# Reshaping a nanobody against a Spirosoma gliding motility-associated protein

The starting design was a 120-residue nanobody that met its target with all three CDR loops and part of its framework. That target was a gliding motility-associated C-terminal domain-containing protein from Spirosoma telluris.

Target sequence: MLNLCEPRVNVPDAFTPNNDGVNDVLQIFTAYISDYEFRIYNRWGEVIFASDNPEQKWDGTYHGSTYPSMLYPYIITYKSESFPERSRVVKRGSVLLIR

Starting nanobody: EVQLVESGGGLVQAGGSLRLSCAASGFTSDIYAETWYRQAPGKEREWVAAIFSNGRTFYADSVKGRFTISRDNSKNTVYLQMNSLKPEDTAVYYCNVFVISEDEFFKQYWGQGTQVTVSS

Residues are numbered sequentially along each chain, not by an antibody scheme. All structures and outcomes here are computed predictions, unverified by measurement.

CDR2 gathered around the target's Asp13, a loop residue, and reached its Leu71, Leu96 and Ile98. CDR1 also touched the target's Leu71, while framework residues Tyr37 and Trp47 lay against the target's Met70 and Ser69, respectively. CDR3 covered the target's Pro73, Arg43 and Arg92. This design was the first baseline, the best design so far, on which each variant was built.

## F106L

Relative to the baseline, F106L seemed to leave predicted complex formation unaffected. In CDR3, Phe106 had rested on the target's Tyr41, Arg43, Gly45 and Pro73. Leucine kept only Tyr41 and Pro73, suggesting that the ring's extra reach mattered little. The baseline stayed.

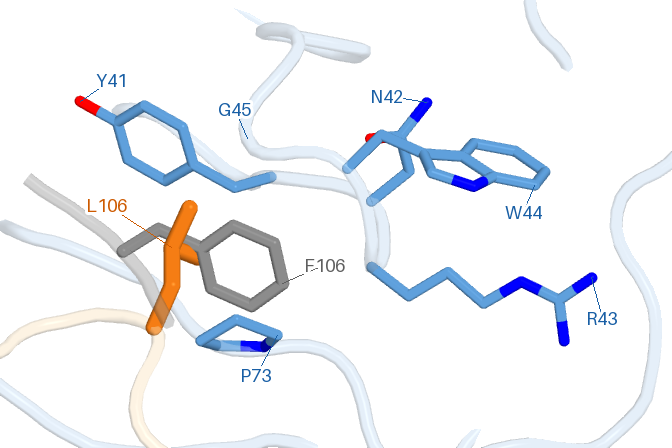
F106L beside the target's Tyr41, Arg43 and Pro73, with the old side chain gray, the new one orange and target residues blue. In every panel, a dashed line is a polar contact in that particular model; the description keeps to bonds found in a majority of the models.

## A50W/F52R

The A50W/F52R variant was predicted to bind far less tightly than the baseline. In CDR2, Ala50 had grazed the target's Leu96, and Phe52 had lain against its Asp13, Leu71 and Leu96. No reliable pose emerged. Added bulk or a charge among the leucines could be responsible.

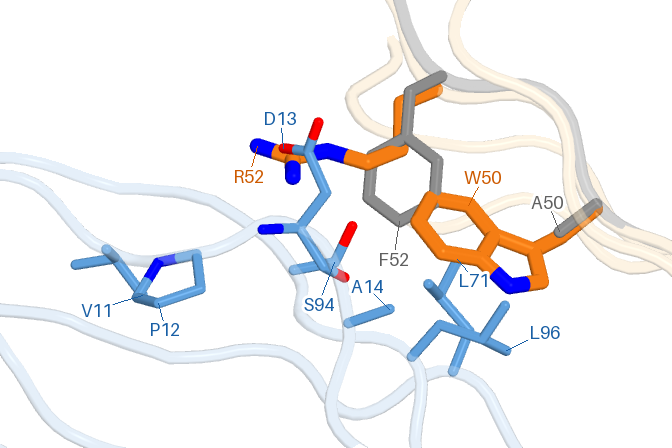
A50W/F52R laid onto the baseline pose, near the target's Asp13, Leu71 and Leu96.

## F106Y

Once F106Y was made, the binder was expected to grip about as tightly as the baseline. Tyrosine kept the target's Pro73 but traded the other contacts for its Tyr74 and Arg92, hydrogen bonding to the Tyr74 backbone. The exchange apparently broke even, and Phe106 stayed.

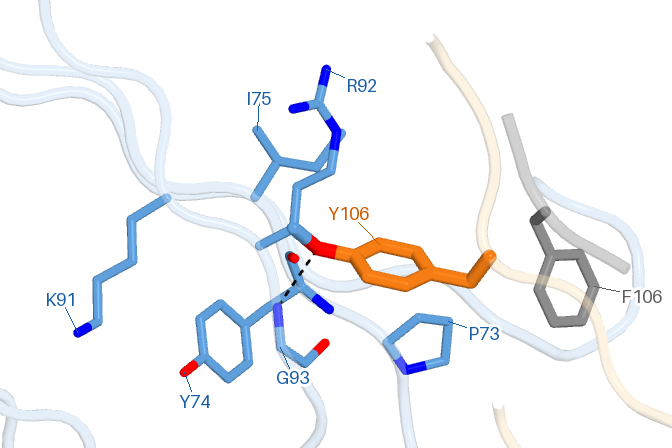
F106Y near the target's Pro73, Tyr74 and Arg92, with the old binder laid onto the new pose.

## F52V

With F52V in place, the modeled binder fell far short of the baseline. It had no dependable placement on the target. Valine is hydrophobic but short, and probably could not span the target's Asp13, Leu71 and Leu96 as the phenyl ring had.

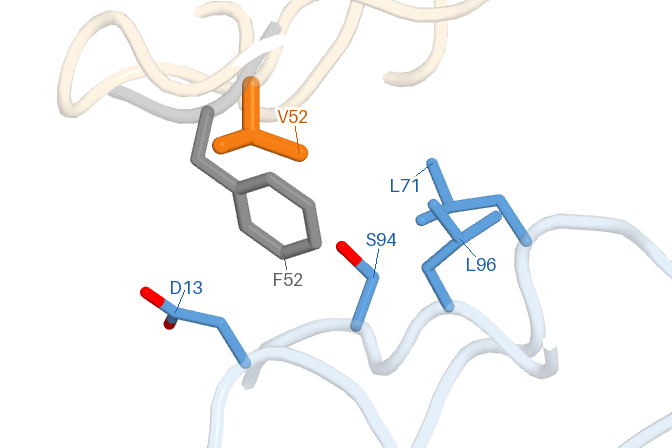
F52V beside the target's Asp13, Leu71 and Leu96.

## F52Y/F105T

When F52Y/F105T was modeled, the complex was greatly destabilized. Its geometry became uncertain. Phe105 in CDR3 had made no steady contact, so suspicion fell on Tyr52, whose hydroxyl might fit poorly near the target's leucines, though neither swap was tested alone.

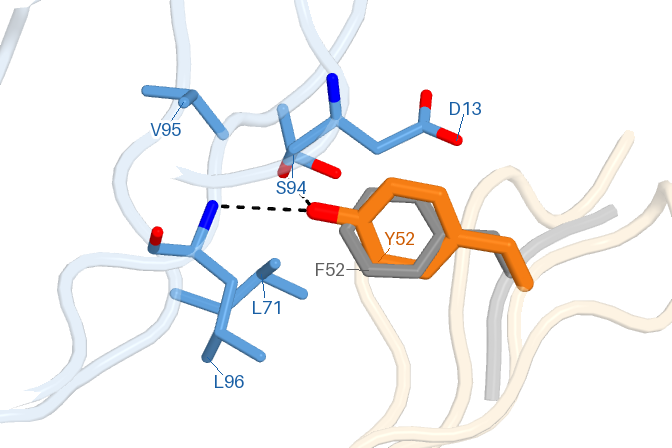
F52Y beside the target's Asp13, Leu71 and Leu96.

## I100L/F105P

With I100L/F105P, predicted binding was about the same as for the baseline. In CDR3, Leu100 leaned on the target's Arg92 as isoleucine had, and Pro105 gained a contact with its Ile75. Elsewhere, the binder's Ala33 and Arg56 lost packing against the target's Leu71 and Asp13, respectively, perhaps offsetting that gain. Neither swap was kept.

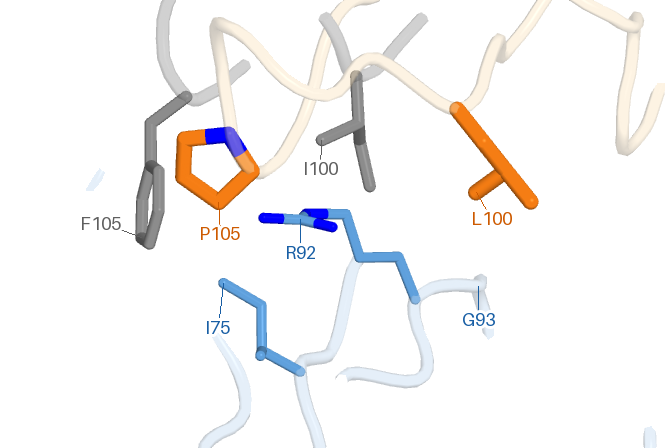
I100L/F105P near the target's Ile75 and Arg92, with the old binder laid onto the new pose.

## R56G/F98Y/I100P

R56G/F98Y/I100P seemed to strongly disfavor the modeled complex. No convincing pose remained. Glycine removed the side chain that had formed CDR2's salt bridge to the target's Asp13. In CDR3, tyrosine added a hydroxyl where Phe98 had met the target's Leu71 and Pro73, and proline constrained the backbone. Any of these could have hurt.

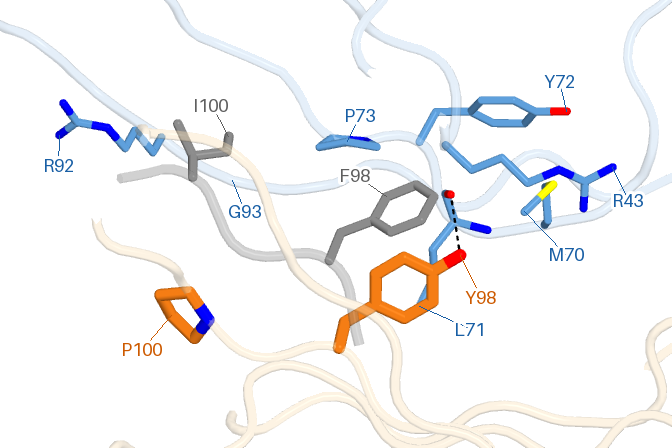
F98Y/I100P near the target's Leu71, Pro73 and Arg92.

## A50R/F52Y/F105I

The A50R/F52Y/F105I variant was predicted to bind much less tightly than the baseline. Its position on the target was unresolved. Tyr52 again accompanied a large loss, but Arg50 also put a long, charged side chain where alanine had brushed the target's Leu96.

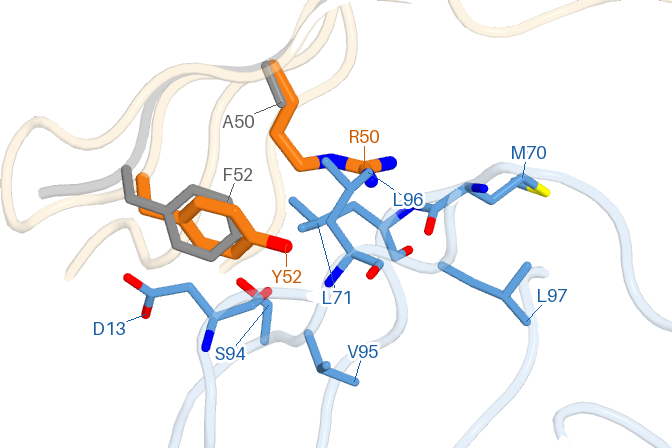
A50R/F52Y laid onto the baseline pose, near the target's Asp13, Leu71 and Leu96.

## R56S/F98W

Once R56S/F98W was made, the expected grip was looser than the baseline's. No pose could be trusted. Serine could not reproduce the salt bridge to the target's Asp13, and tryptophan may have crowded its Leu71 and Pro73.

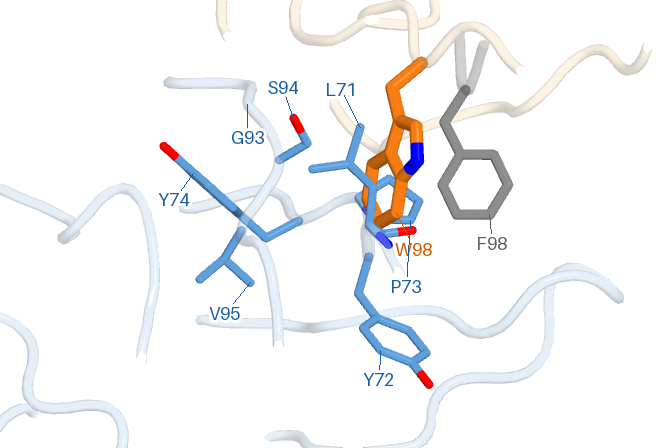
F98W laid onto the baseline pose, near the target's Leu71 and Pro73.

## T35V

With T35V in place, the binder appeared to underperform the baseline in the model. This CDR1 swap replaced a hydroxyl with a methyl group at nearly constant size. Both side chains touched the target's Leu71, so the contacts did not explain the loss.

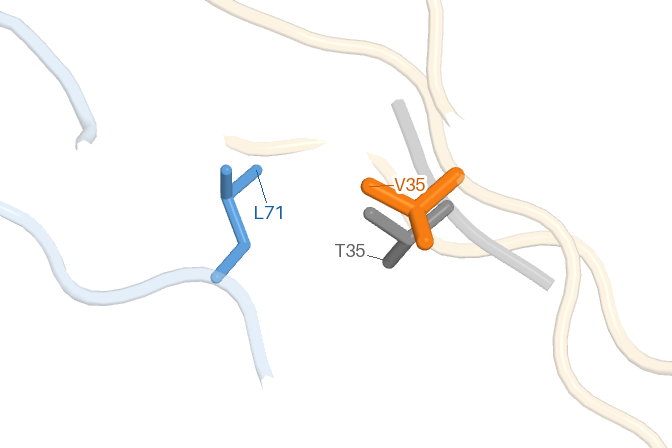
T35V beside the target's Leu71.

## A33S/R56Y/F58H

When A33S/R56Y/F58H was modeled, the complex was severely destabilized. No clear arrangement emerged. Ser33 brought polarity toward the target's Leu71, and Tyr56 gave up the charge facing its Asp13. His58 replaced a CDR2 phenylalanine that had covered the target's Asp13, Ala14, Leu96 and Ile98. Their effects could not be separated.

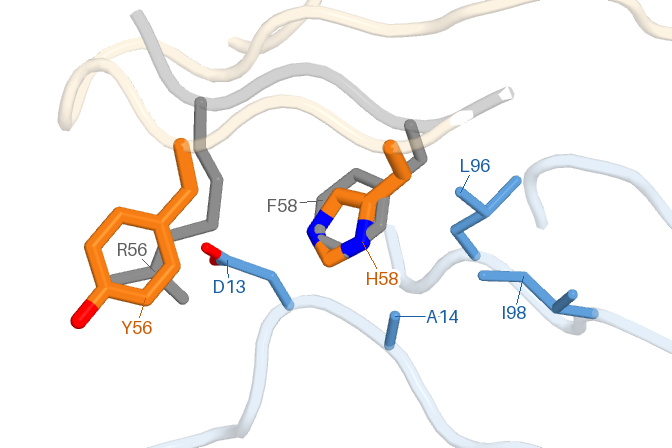
R56Y/F58H near the target's Asp13, Ala14, Leu96 and Ile98.

## F52S/F98V/F106M

With F52S/F98V/F106M, predicted binding was far weaker than for the baseline. The binder lost three interface rings and found no settled pose. Given the F52V result, serine at 52 might have been enough, leaving the two CDR3 swaps hard to judge.

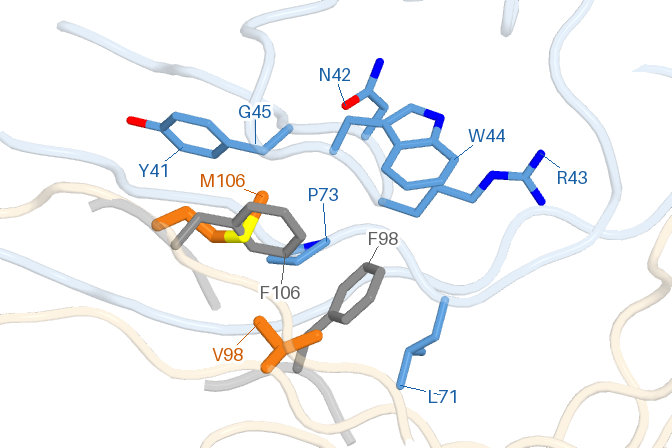
F98V/F106M near the target's Tyr41, Arg43, Leu71 and Pro73.

## F58Y/E104G/Q108D

F58Y/E104G/Q108D seemed to favor the modeled complex, and this variant became the baseline. Tyr58 preserved the ring's contacts and added a hydrogen bond to the target's Asp13, where the binder's Arg56 lost packing but kept its salt bridge. In CDR3, position 104 still had no steady partner, and 108 still only skimmed the target's Arg43. The hydrogen bond was a plausible cause, though no variant isolated it.

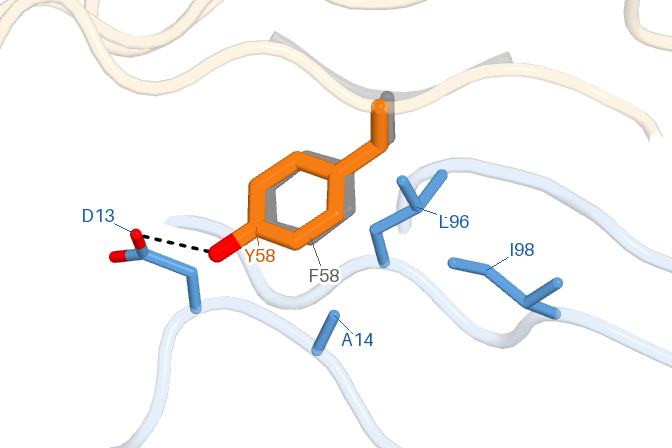
F58Y beside the target's Asp13, Ala14, Leu96 and Ile98.

## Y32W/I100P/D108R

The Y32W/I100P/D108R variant was predicted to bind far less tightly than the new baseline. It could not be placed reliably. Tyr32 in CDR1 had lain on the target's Arg92 and Gly93, and Ile100 on its Pro73, Ile75 and Arg92. A larger ring, a stiffer loop or repulsion between Arg108 and the target's Arg43 could each have contributed.

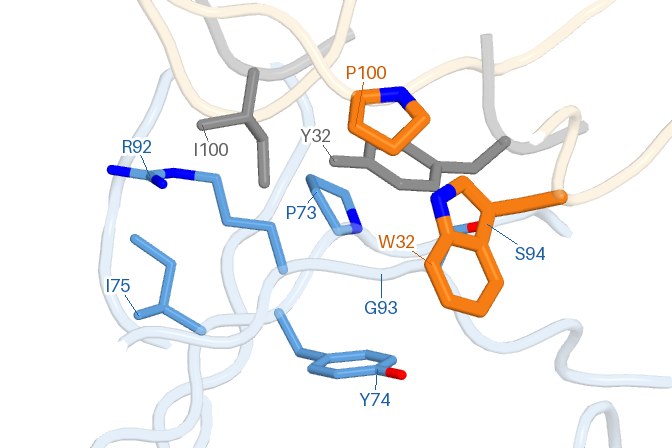
Y32W/I100P near the target's Pro73, Ile75, Arg92 and Gly93.

## F98L

Once F98L was made, the binder was expected to grip more tightly, and the swap was carried forward. In the baseline, Phe98 had touched only the target's Pro73, whereas leucine reached its Leu71 too. The binder's Phe106 gained the target's Ile75 and lost Gly45, while the binder's Ile100 left the target's Pro73. A flexible, medium-sized side chain may fit this hydrophobic spot better than a ring.

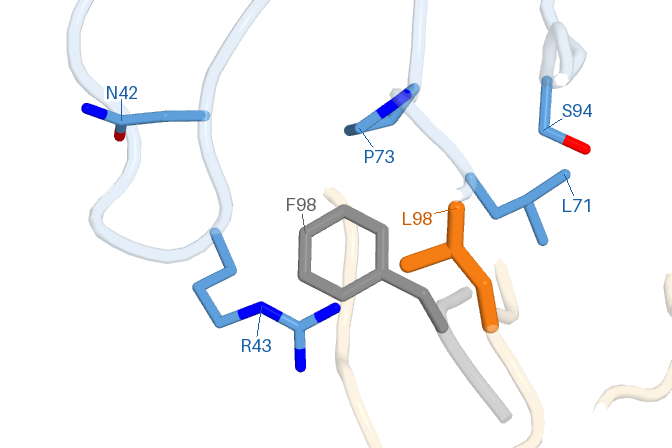
F98L near the target's Arg43, Leu71 and Pro73.

## F52L/F106Y

With F52L/F106Y in place, the modeled binder lagged far behind the baseline. No credible pose was found. Phe106 had been touching the target's Tyr41, Pro73, Tyr74 and Ile75, but tyrosine there had been neutral earlier. That pointed to Leu52, which may lack the flat face needed against the target's leucines.

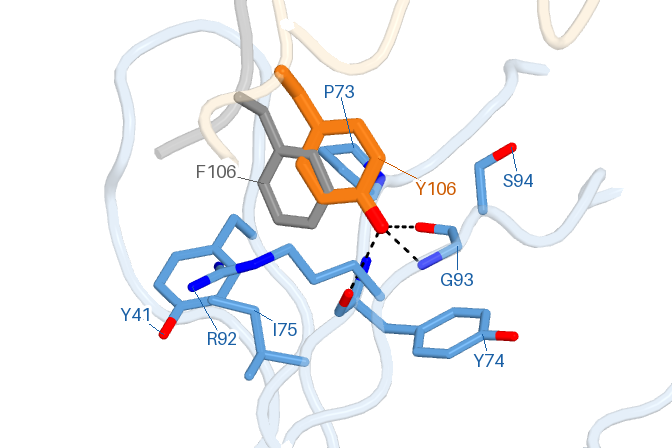
F106Y near the target's Tyr41, Pro73, Tyr74 and Ile75.

## N54I/R56L/G104T

When N54I/R56L/G104T was modeled, the complex was sharply destabilized. In CDR2, Asn54's hydrogen bond and Arg56's salt bridge to the target's Asp13 gave way to glancing hydrophobic contacts, probably poor company for a carboxylate. Thr104 only brushed the target's Ile75, and the binder's Phe106 traded the target's Tyr41 and Ile75 for its Arg43.

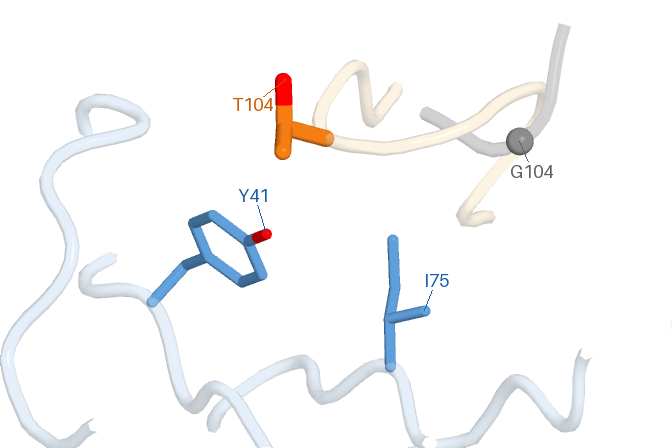
G104T near the target's Tyr41 and Ile75, with the old binder laid onto the new pose.

## A33P/I100D

With A33P/I100D, predicted binding was stronger, making this the next baseline. Pro33 kept alanine's contact with the target's Leu71, and Asp100 stayed against its Arg92. The binder's Tyr32 lost its contacts with the target's Arg92 and Gly93, including a hydrogen bond. The contacts therefore did not explain the gain. Proline may have steadied CDR1, or aspartate may have suited the nearby positive charge, although it formed no salt bridge.

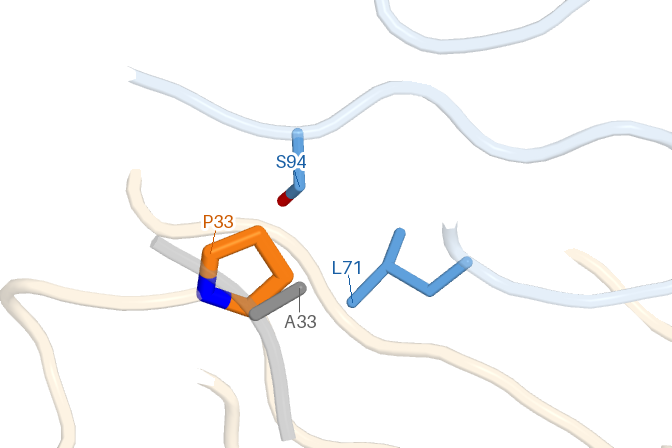
A33P beside the target's Leu71 and Ser94.

## P33I/R56N

P33I/R56N seemed to strongly disfavor the modeled complex. Ile33 still touched the target's Leu71, but Asn56 offered its Asp13 a hydrogen bond in place of a salt bridge. The binder's Tyr37 and Phe52 lost contacts with the target's Leu71, and its Asn96 lost a hydrogen bond to the target's Arg43. New contacts from the binder's Tyr32 and Phe106 apparently did not compensate.

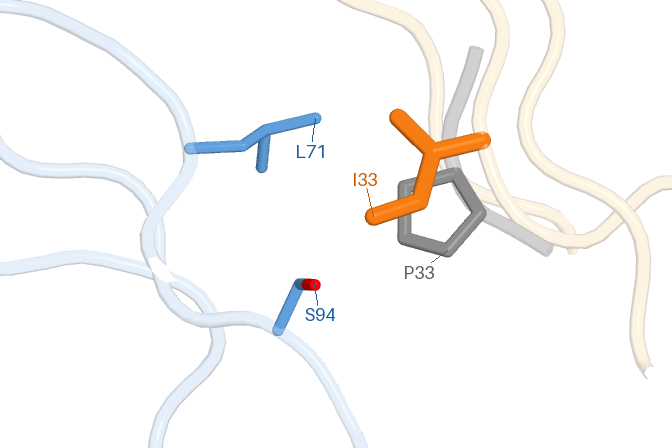
P33I beside the target's Leu71 and Ser94.

## The final design

The best design carried A33P/F58Y/F98L/I100D/E104G/Q108D. It was predicted to bind far better than the start, with a confidently modeled interface.

Final nanobody: EVQLVESGGGLVQAGGSLRLSCAASGFTSDIYPETWYRQAPGKEREWVAAIFSNGRTYYADSVKGRFTISRDNSKNTVYLQMNSLKPEDTAVYYCNVLVDSEDGFFKDYWGQGTQVTVSS

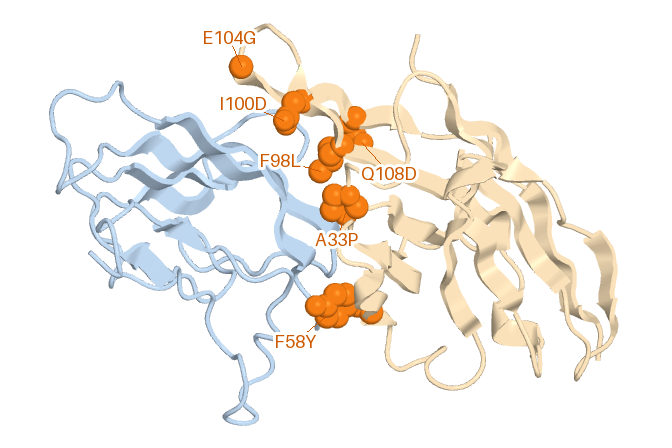
The whole final complex, with the target pale blue, the binder pale orange and side chains that differ from the start as orange spheres.

## What this target wants

The predictions favored hydrophobic cover for the target's Leu71, Pro73, Leu96 and Ile98, supplied by the binder's Pro33, Trp47, Phe52, Tyr58, Leu98 and Phe106. Phe52 looked least replaceable, since every variant that changed it fared far worse. Leucine was preferred at 98, while 106 tolerated leucine or tyrosine in the starting design. The binder's Tyr37 added packing on the target's Met70 and a hydrogen bond to its Leu71 backbone.

Around that patch, the predictions favored complementary polar groups. The target's Asp13 was held by the binder's Asn54, Arg56 and Tyr58. The target's Arg43 took a salt bridge from the binder's Asp108 and a hydrogen bond from its Asn96, while the target's Arg92 met the binder's Asp100 and the backbone of its Gly104.

The predictions argued against replacing the binder's Phe52 or putting valine at 35. Losing Arg56, enlarging Ala50 and placing proline at 100 also looked unfavorable, though those swaps only ever came with others.